Target, a DUF2004 domain-containing protein from Bacteroidota: MGLFSLFKKPVIVQDDLFGRLQFIDSKDPSNNYFEGAGFFEPTQCDTEYLIQADIEGPTDEQRQFYLDLQANFEQYVEKITPLIEGEFQNWREDFKITNFTEEFTLVCITIPRQDTYPLIWDMAFTTIHDLDHHVTIDFIGKEPNGVLIDG

Starting antibody Fv: VH: EVQLVESGGGVVQPGRSLRLSCAASGFFFEFHPMHWVRQAPGKGPEWVAVISFGGSYTHSADSVKGRFTISRDNSFNTLYLQMNSLGPEDTAVYYCARKHFPGAPFRNSHALRFWGQGTLVTVSS VL: QSVLTQPPSVSGAPGQRVTISCTGSSSNIGAGNSVHWYQQLPGRAPKLLIFDDDIQFSGVPDRFSGSKSGTSASLAITGLQTEDEAYYYCQSYDSSTGYLVFGGGTKVTVL

The predicted pose of the binder on its target:
């Protein structure tokens, strides 16, 4: 017998946009989030997401954030491309991105709480150019704030 | 629900080989680095190896370097540990494990959130 | 390998406080690397109890808390209960080797 488990059973919810989500809660509610996966239209593949929220679920603002990110993804690509190129040029002087969505796959998004602005969030990609590292771009609002290549 | 299921353990004589498998489900396996951790009877866990999500970068503990090889097959969501030249000191329960969420807030946290139930390897003469 | 040093056992009566130390070095805990705590029941895999020094999942009773200072970390259990009897392990990252490193474990016994 597992005489006593300190962990609750998983809380699973169904969201109209995000689909099946698992709630991960902490004693400090500011650390609460949902984990899930869903289709990301701009790259035509599935991505994982972490949605910072309480048990009441993702908010309409967070659903709109995800929809707007998809609709405006080209604008984000334009802003992040020079940052990624700059990092890769430390190893390959002539590195250029020629077709972002063929060369990069979005593997996770942090979708922040929409209660404090500017929003602090990130996107992480895998790339054909480095099969062993994620390329993570952190954002303040709609502006990229930094890039980290980490495995 | 994230699930990790190890198999391939057993009783073997010193000097022999075993190959362990870990079947993964409930997440996109190809997005995550994966770990092997072992625990000898009555002792704490000992980290064994890590493999990058693409499979080409590996790192392993000195105690197993040159004898154990971690690998993965992303098409079949399976992690492997090839164990050669086994000795009595390799007797342990072997776990595959995955870190907490890989997103930036938790990237520098090397906490192992998800563990299989383990497979026992006994090396005895 | 028990790179991190823990006492092999601690004990207390129900309702008492016990503390489990985890001592590392300048290359792991002393390098600023996070400390994580696992509970293990007999015959089971370790379960992550506290991560990043002091963050508890909501299912973890309030009587469990973590802290870190210098090259050491500590897990405290207040109001000790019989179900807290288990093995507890600390874990960190060693920057010099690139390894995850664990403590040897502490058996908590409720008297």
């Amino acid at each position: 017998m597992g005489l006593f488990s300190l962990f609750k059973k998983p809380v699973i919810v169904q969201d109209d946009l995000f689909g099946r989500l698992q709630f991960i809660d902490s004693k400090d509610p500011s650390n609460n989030y949902f984990e899930g996966a869903g289709f990301f239209e701009p790259t035509q593949c599935d991505t994982e997401y972490l949605i910072q929220a309480d048990i009441e679920g993702p908010t309409d603002e967070q659903r709109q954030f995800y929809l707007d990110l998809q609709a405006n993804f080209e604008q984000y690509v334009e802003k992040i491309t020079p940052l990624i190129e700059g990092e890769f040029q430390n190893w390959r002087e002539d590195f250029k991105i020629t077709n972002f969505t063929e060369e990069f796959t979005l593997v996770c998004i942090t979708i922040p709480r929409q209660d404090t602005y500017p929003l602090i969030w990130d996107m992480a990609f895998t790339t054909i150019h480095d099969l062993d590292h994620h390329v993570t771009i952190d954002f303040i609002g709609k502006e990229p704030n930094g890039v980290l290549i980490d495995g | 629900e994230v699930q990790l299921v190890e198999s391939g353990g057993g009783v073997v004589q010193p000097g022999r080989s075993l190959r362990l498998s870990c079947a993964a489900s409930g997440f996109f396996f190809e997005f995550h680095p994966m770990h092997w951790v072992r625990q000898a009877p009555g002792k704490g866990p000992e980290w064994v190896a890590v493999i990058s999500f693409g499979g080409s970068y590996t790192h392993s503990a000195d105690s197993v370097k040159g004898r154990f090889t971690i690998s993965r097959d992303n098409s079949f969501n399976t992690l492997y540990l090839q164990m050669n030249s086994l000795g009595p000191e390799d007797t342990a329960v072997y776990y595959c494990a995955r870190k907490h969420f890989p997103g930036a807030p938790f990237r520098n946290s090397h906490a192992l959130r998800f563990w299989g139930q383990g497979t026992l390897v006994t090396v005895s003469s | 390998q028990s790179v991190l040093t823990q006492p092999p056992s601690v004990s207390g009566a129900p309702g008492q406080r016990v503390t489990i130390s985890c001592t590392g070095s300048s290359s792991n805990i002393g390098a600023g690397n996070s400390v994580h705590w696992y509970q293990q029941l007999p015959g089971r895999a370790p379960k992550l109890l506290i991560f990043d020094d002091d963050i508890q999942f909501s299912g973890v009773p309030d009587r469990f808390s973590g802290s870190k200072s210098g090259t050491s970390a500590s897990l405290a259990i207040t109001g000790l209960q019989t179900e807290d009897e288990a093995y507890y392990y600390c874990q960190s990252y060693d920057s010099s080797t690139g390894y995850l490193v664990f403590g040897g474990g502490t058996k908590v016994t409720v008297l």

The site spans strands bearing E35, E48, L50 and V107, the loop around D132, and a stretch near D25. Heavy- and light-chain residues are prefixed H: and L:, and target residues have no prefix. Numbering is sequential along each chain.

All structures and binding effects here are computed rather than observed. Each mutant is built from and compared with the reference, the best design so far.

## Mutant 1

Does the H:F101L, H:R107K, H:N108T mutant lose affinity for the target?

Prediction: Yes, affinity is lost. In CDR-H3, H:F101 lies against Y49, L50 and C108, whereas leucine reaches only L50. Lysine keeps the charge of H:R107 but loses its D150 salt bridge. Either loss could contribute.

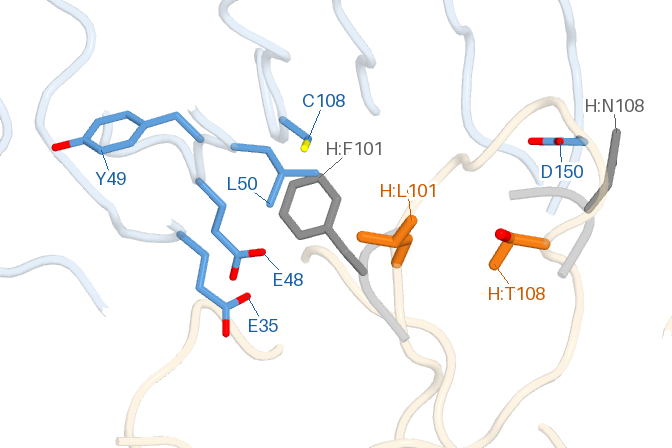
H:F101L and H:N108T near L50, C108 and D150, with old side chains gray, new ones orange and target residues blue. The close-ups each come from a single predicted structure, whose polar contacts are dashed; a bond that most other predictions lack is treated as absent in the text.

## Mutant 2

Does binding survive H:S52N, H:F53T and L:S58R intact?

Prediction: No, it weakens. In the reference, H:S52 (CDR-H2) hydrogen-bonds to D132, H:F53 nestles against T126 and L131–H134, and L:S58 (CDR-L2) bonds to D25. The mutant cannot be placed reliably, so its contacts are unknown.

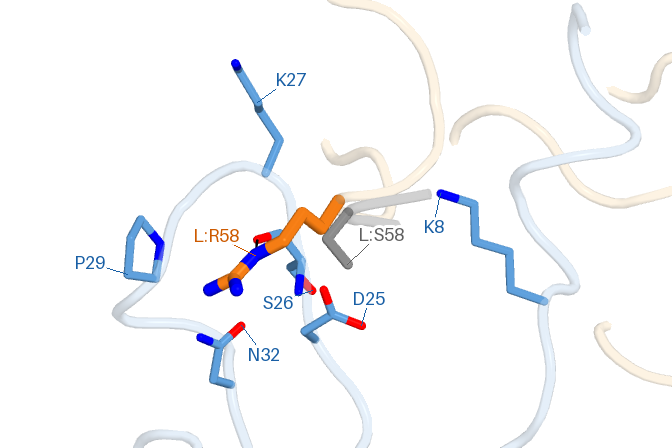
L:S58R near D25, S26 and K27.

## Mutant 3

Would you keep the H:F53Y, H:R113T mutant or drop it?

Prediction: Either way; binding barely shifts. Tyrosine preserves most of the ring's packing and adds hydrogen bonds to the T127 and D130 backbone. Threonine gives up CDR-H3's salt bridge to E35, so gain and loss may cancel. The reference stays.

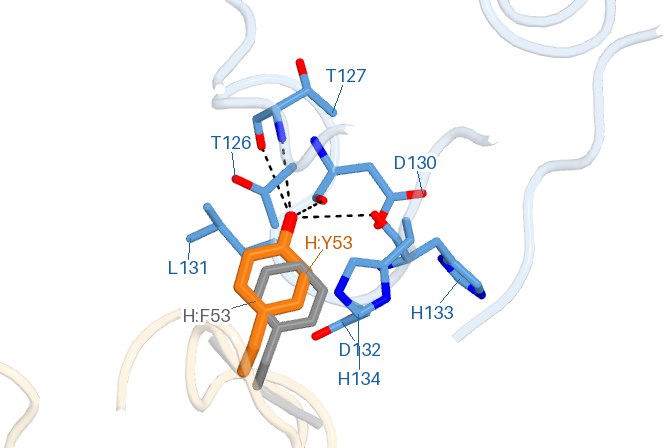
H:F53Y near T127, D130 and L131.

## Mutant 4

Is binding worse or better with H:F31L, H:F101L and H:R107H?

Prediction: Much worse. The replacements remove the CDR-H1 ring resting on E48 and V107, the ring on L50 and C108, and the arginine paired with D150. No dependable pose emerges to separate their effects.

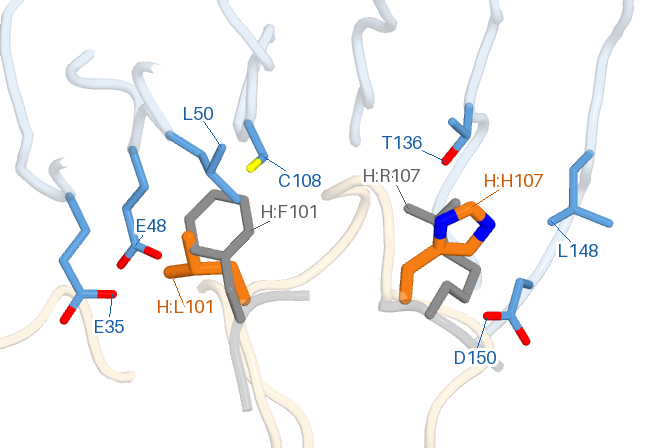
H:F101L and H:R107H near L50, C108 and D150.

## Mutant 5

Does the H:F31K, H:F101Y, H:R107S mutant retain, exceed or fall short of the reference's binding?

Prediction: It falls short. H:K31 trades ring packing for hydrogen bonds to H134 and the D46 backbone. H:Y101 holds only L50, and serine cannot form a salt bridge with D150. The new bonds apparently fail to compensate.

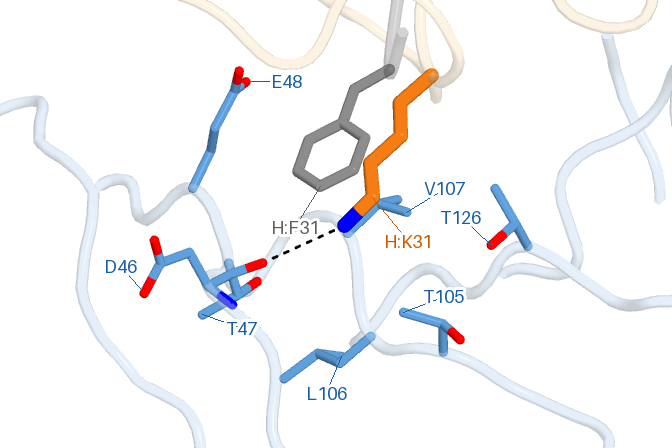
H:F31K near D46, E48 and V107.

## Mutant 6

Does the H:F101H, H:R113T mutant lose affinity?

Prediction: Yes, it does. Histidine still touches L50 and C108 and adds a hydrogen bond to E48, while H:R98 takes over the E35 salt bridge. H:H100 loses its bond to Y33, but the contacts offer no clear explanation.

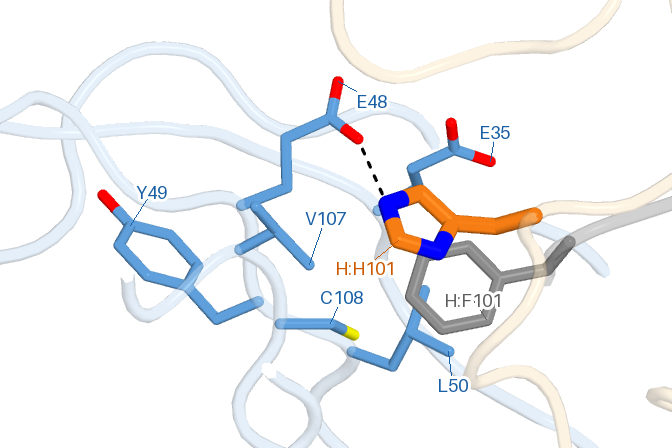
H:F101H near E48, L50 and C108.

## Mutant 7

Does binding survive H:F28R, H:F31Y and L:Q56S intact?

Prediction: Yes, and it improves. H:Y31 keeps a ring on V107 and adds hydrogen bonds to H134 and the D46 backbone. L:S56, in CDR-L2, swaps packing on K27 for a backbone bond with D25. These gains may outweigh CDR-H1's loss of H:F28 packing, as arginine only skims C45 and D46. This mutant becomes the reference.

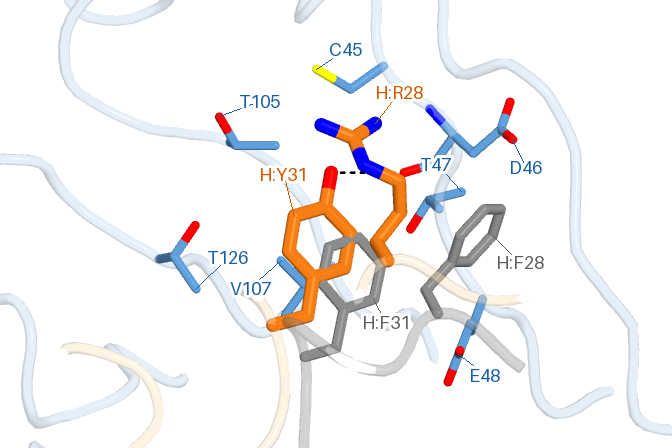
H:F31Y and H:F28R near D46, E48 and V107.

## Mutant 8

Would you keep or drop the H:R28H, H:S52V, H:R98K mutant?

Prediction: Either; binding is about the same. Histidine restores contact with D46 and E48, but valine lacks the hydroxyl that bonds H:S52 to D132, perhaps offsetting that. H:R98 has only a faint E48 contact to lose. The reference stays.

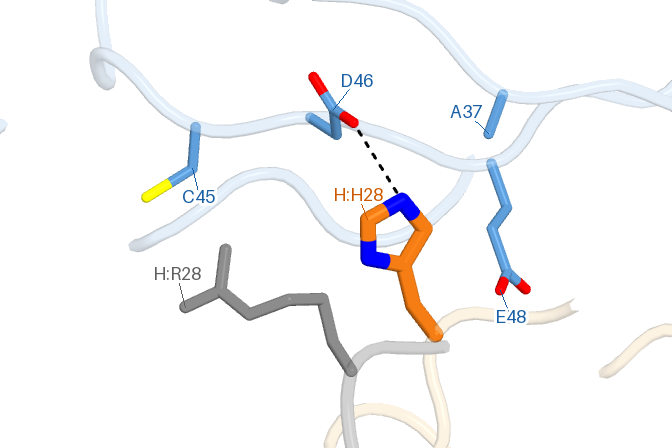
H:R28H near D46 and E48.

## Mutant 9

Is binding worse or better with H:F53S and H:R107F?

Prediction: Worse. Serine barely reaches L131 and H134, probably leaving the ring's space unfilled. H:R107 only brushes the target in this reference, and phenylalanine finds Y33 and L50 instead, evidently without rescuing the mutant.

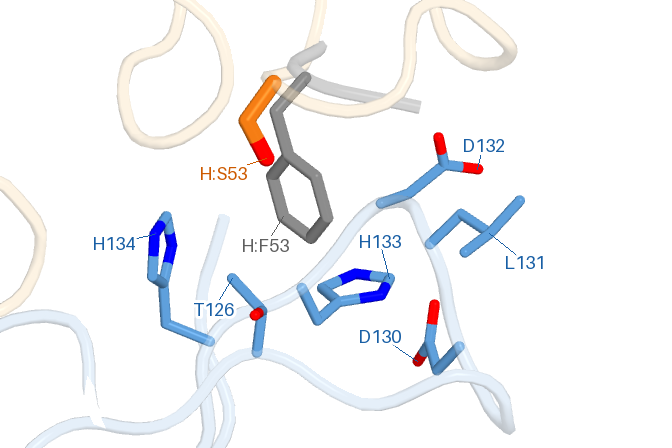
H:F53S near L131 and H134.

## Mutant 10

Does the H:G54I, H:F101H, L:S56K mutant retain, exceed or fall short of the reference's binding?

Prediction: It falls far short. In the reference, H:G54 and L:S56 make backbone bonds with L131 and D25, and H:F101 rests on E48 and C108. Branched isoleucine might strain CDR-H2, but the pose is too uncertain to tell.

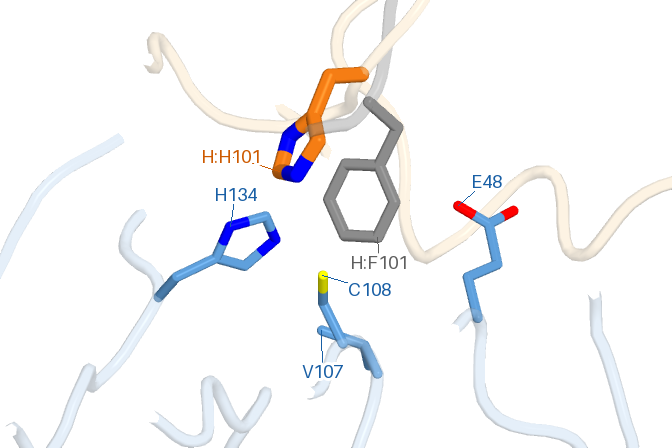
H:F101H, overlaid on the reference's pose, near E48 and C108.

## Mutant 11

Does the H:F53T, H:F101Y, H:P105I mutant lose affinity?

Prediction: Yes, affinity drops. Threonine offers a hydrogen bond to the L131 backbone in place of broad ring packing, a plausible cost. H:Y101 moves from E48 and C108 to L50, while H:I105 firms up CDR-H3's contact with T110.

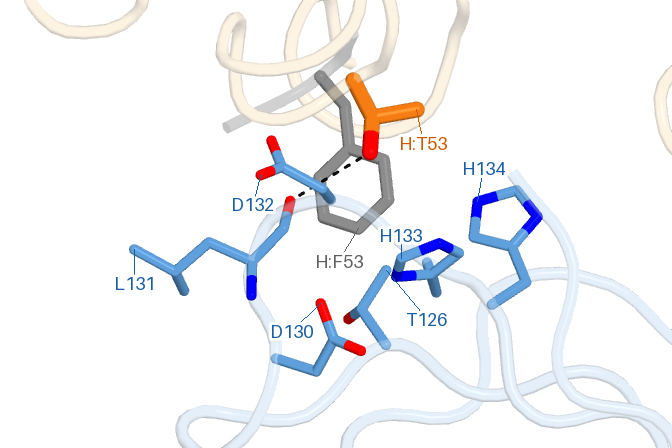
H:F53T near T126, L131 and H134.

## Mutant 12

Does binding survive H:G54N, H:F101Y and H:R113I intact?

Prediction: No, it weakens greatly. H:N54 still bonds to L131 and H:Y101 still touches C108, but isoleucine abandons the bonds to E35 and Q22. The pose shifts, and both H:S52 and H:S56 lose hydrogen bonds to D132, suggesting a loosened CDR-H2.

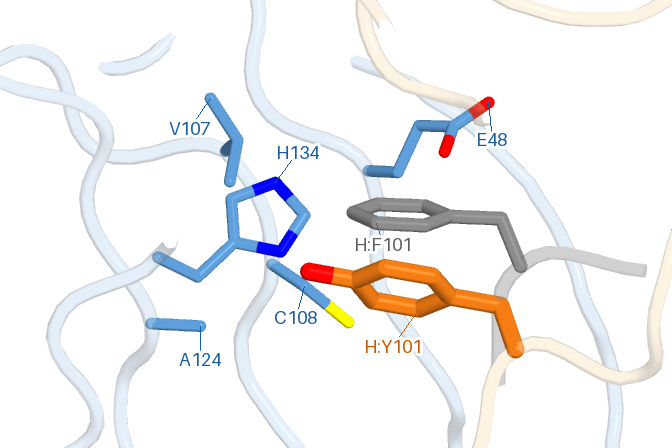
H:F101Y near E48 and C108.

## Mutant 13

Would you keep or drop the H:F101G, H:F106Y, L:D54N mutant?

Prediction: Either; binding hardly changes. Glycine gives up the ring's packing, and H:Y106 leaves Y33 and L50 for D122. In a shifted pose, H:P102 covers L50 and the H:G103 backbone bonds to E48, so CDR-H3 may compensate by rearranging. Position L:54 remains peripheral. The reference stays.

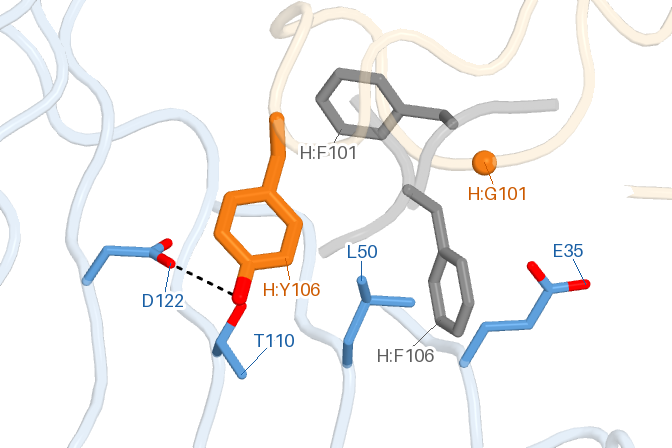
H:F106Y and H:F101G near L50 and D122, with the old binder overlaid on the new pose.

## Mutant 14

Is binding worse or better with H:F101I, L:F57S and L:S58V?

Prediction: Far worse. H:I101 touches E48 and L50 but leaves C108. In CDR-L2, serine loses the ring's hold on I24. Valine packs on P10, Q22 and I24 but lacks the hydroxyl that bonds L:S58 to the V11 and F23 backbone in this reference. All three may contribute.

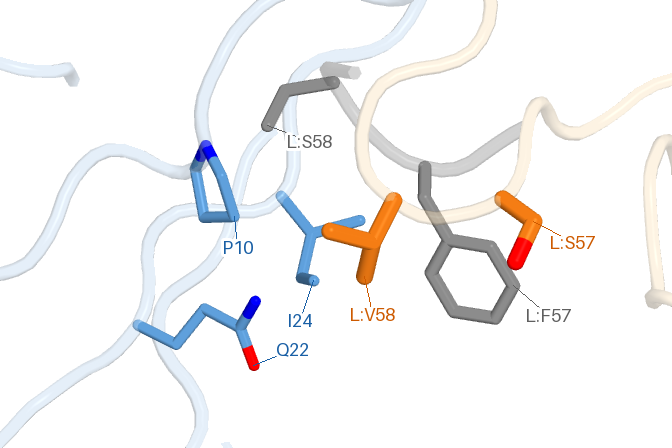
L:S58V and L:F57S near P10, Q22 and I24, with the old binder overlaid on the new pose.

## Mutant 15

Does the H:R28F, H:F53Y, H:P102Y mutant retain, exceed or fall short of the reference's binding?

Prediction: It exceeds it. H:F28 again covers A37, D46 and E48. H:Y53 adds backbone contacts, hydrogen-bonding to T127, D130 and H133. Where proline merely grazes C108, H:Y102 packs on V107 and C108 and bonds to the V107 backbone. Each plausibly helps, and all three enter the reference.

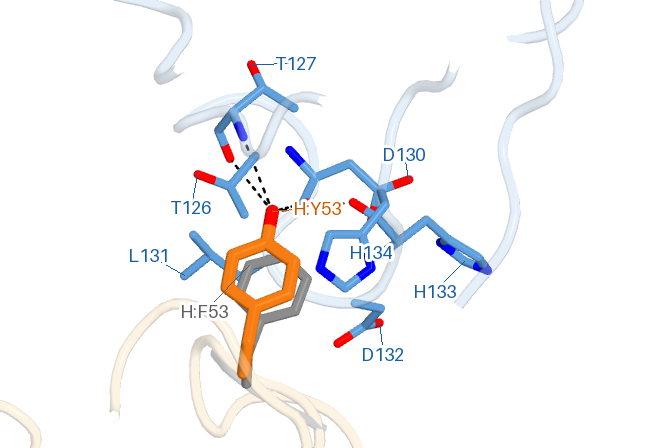
H:F53Y near T127, D130 and H133.

## Mutant 16

Does the H:S52G, H:S56T mutant lose affinity?

Prediction: No, it gains affinity. Glycine surrenders serine's hydrogen bonds to L131 and D132, but H:T56 now bonds to D132 through its backbone rather than its side chain, joined by the H:G55 backbone. The loop may settle more snugly around the carboxylate. This mutant becomes the reference.

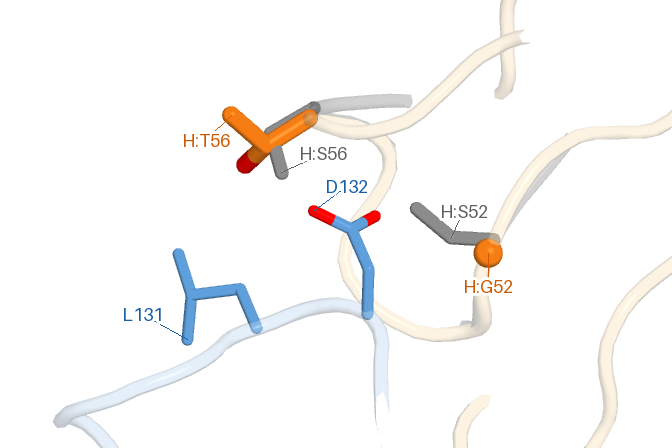
H:S56T and H:S52G near L131 and D132.

## Mutant 17

Does binding survive H:F28Q and L:F57R intact?

Prediction: No, it weakens sharply. Glutamine retains only a glancing contact with D46, arginine leaves I24, and H:Y102 loses its hold on E48 and V107. Since an improved mutant also lacks H:F28, that ring's loss alone may not explain the drop.

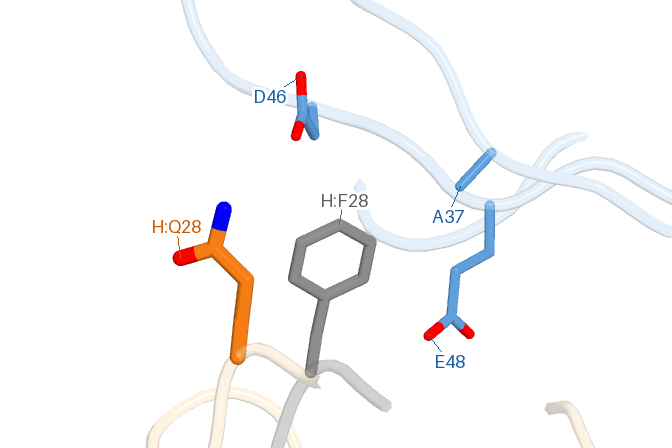
H:F28Q near A37, D46 and E48.

## What this target wants

The best design is mutant 16: VH: EVQLVESGGGVVQPGRSLRLSCAASGFFFEYHPMHWVRQAPGKGPEWVAVIGYGGTYTHSADSVKGRFTISRDNSFNTLYLQMNSLGPEDTAVYYCARKHFYGAPFRNSHALRFWGQGTLVTVSS VL: QSVLTQPPSVSGAPGQRVTISCTGSSSNIGAGNSVHWYQQLPGRAPKLLIFDDDISFSGVPDRFSGSKSGTSASLAITGLQTEDEAYYYCQSYDSSTGYLVFGGGTKVTVL

It carries H:F31Y, H:S52G, H:F53Y, H:S56T, H:P102Y and L:Q56S. It is predicted to bind far better than the start, with a confidently modelled interface.

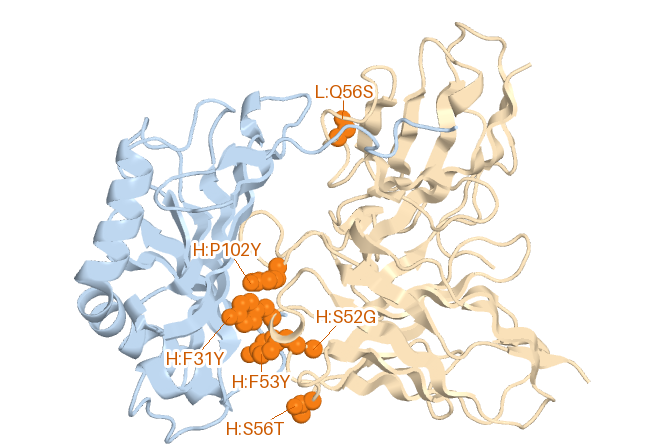
The final complex, with the target pale blue, the binder pale orange and side chains that differ from the start as orange spheres.

Because replacements come in groups, individual preferences remain inferences. The predictions favor tyrosines at H:31, H:53 and H:102, where a ring can pack while a hydroxyl reaches the target's backbone. Phenylalanine suits H:28 over A37 and E48, H:101 over L50 and C108, and L:57 on I24, although H:28 and H:101 can vary in some combinations.

Around L131 and D132, the models favor glycines at H:52 and H:54 and threonine at H:56, in a loop that binds largely through its backbone. Arginines at H:107 and H:113 complement the acidic D138, D150 and E35, and serines at L:56 and L:58 hydrogen-bond along D25–K27.

The predictions argue against small polar residues at H:53, side chains at H:54, and replacing L:F57 or L:S58, since every mutant with such a change is computed to bind worse.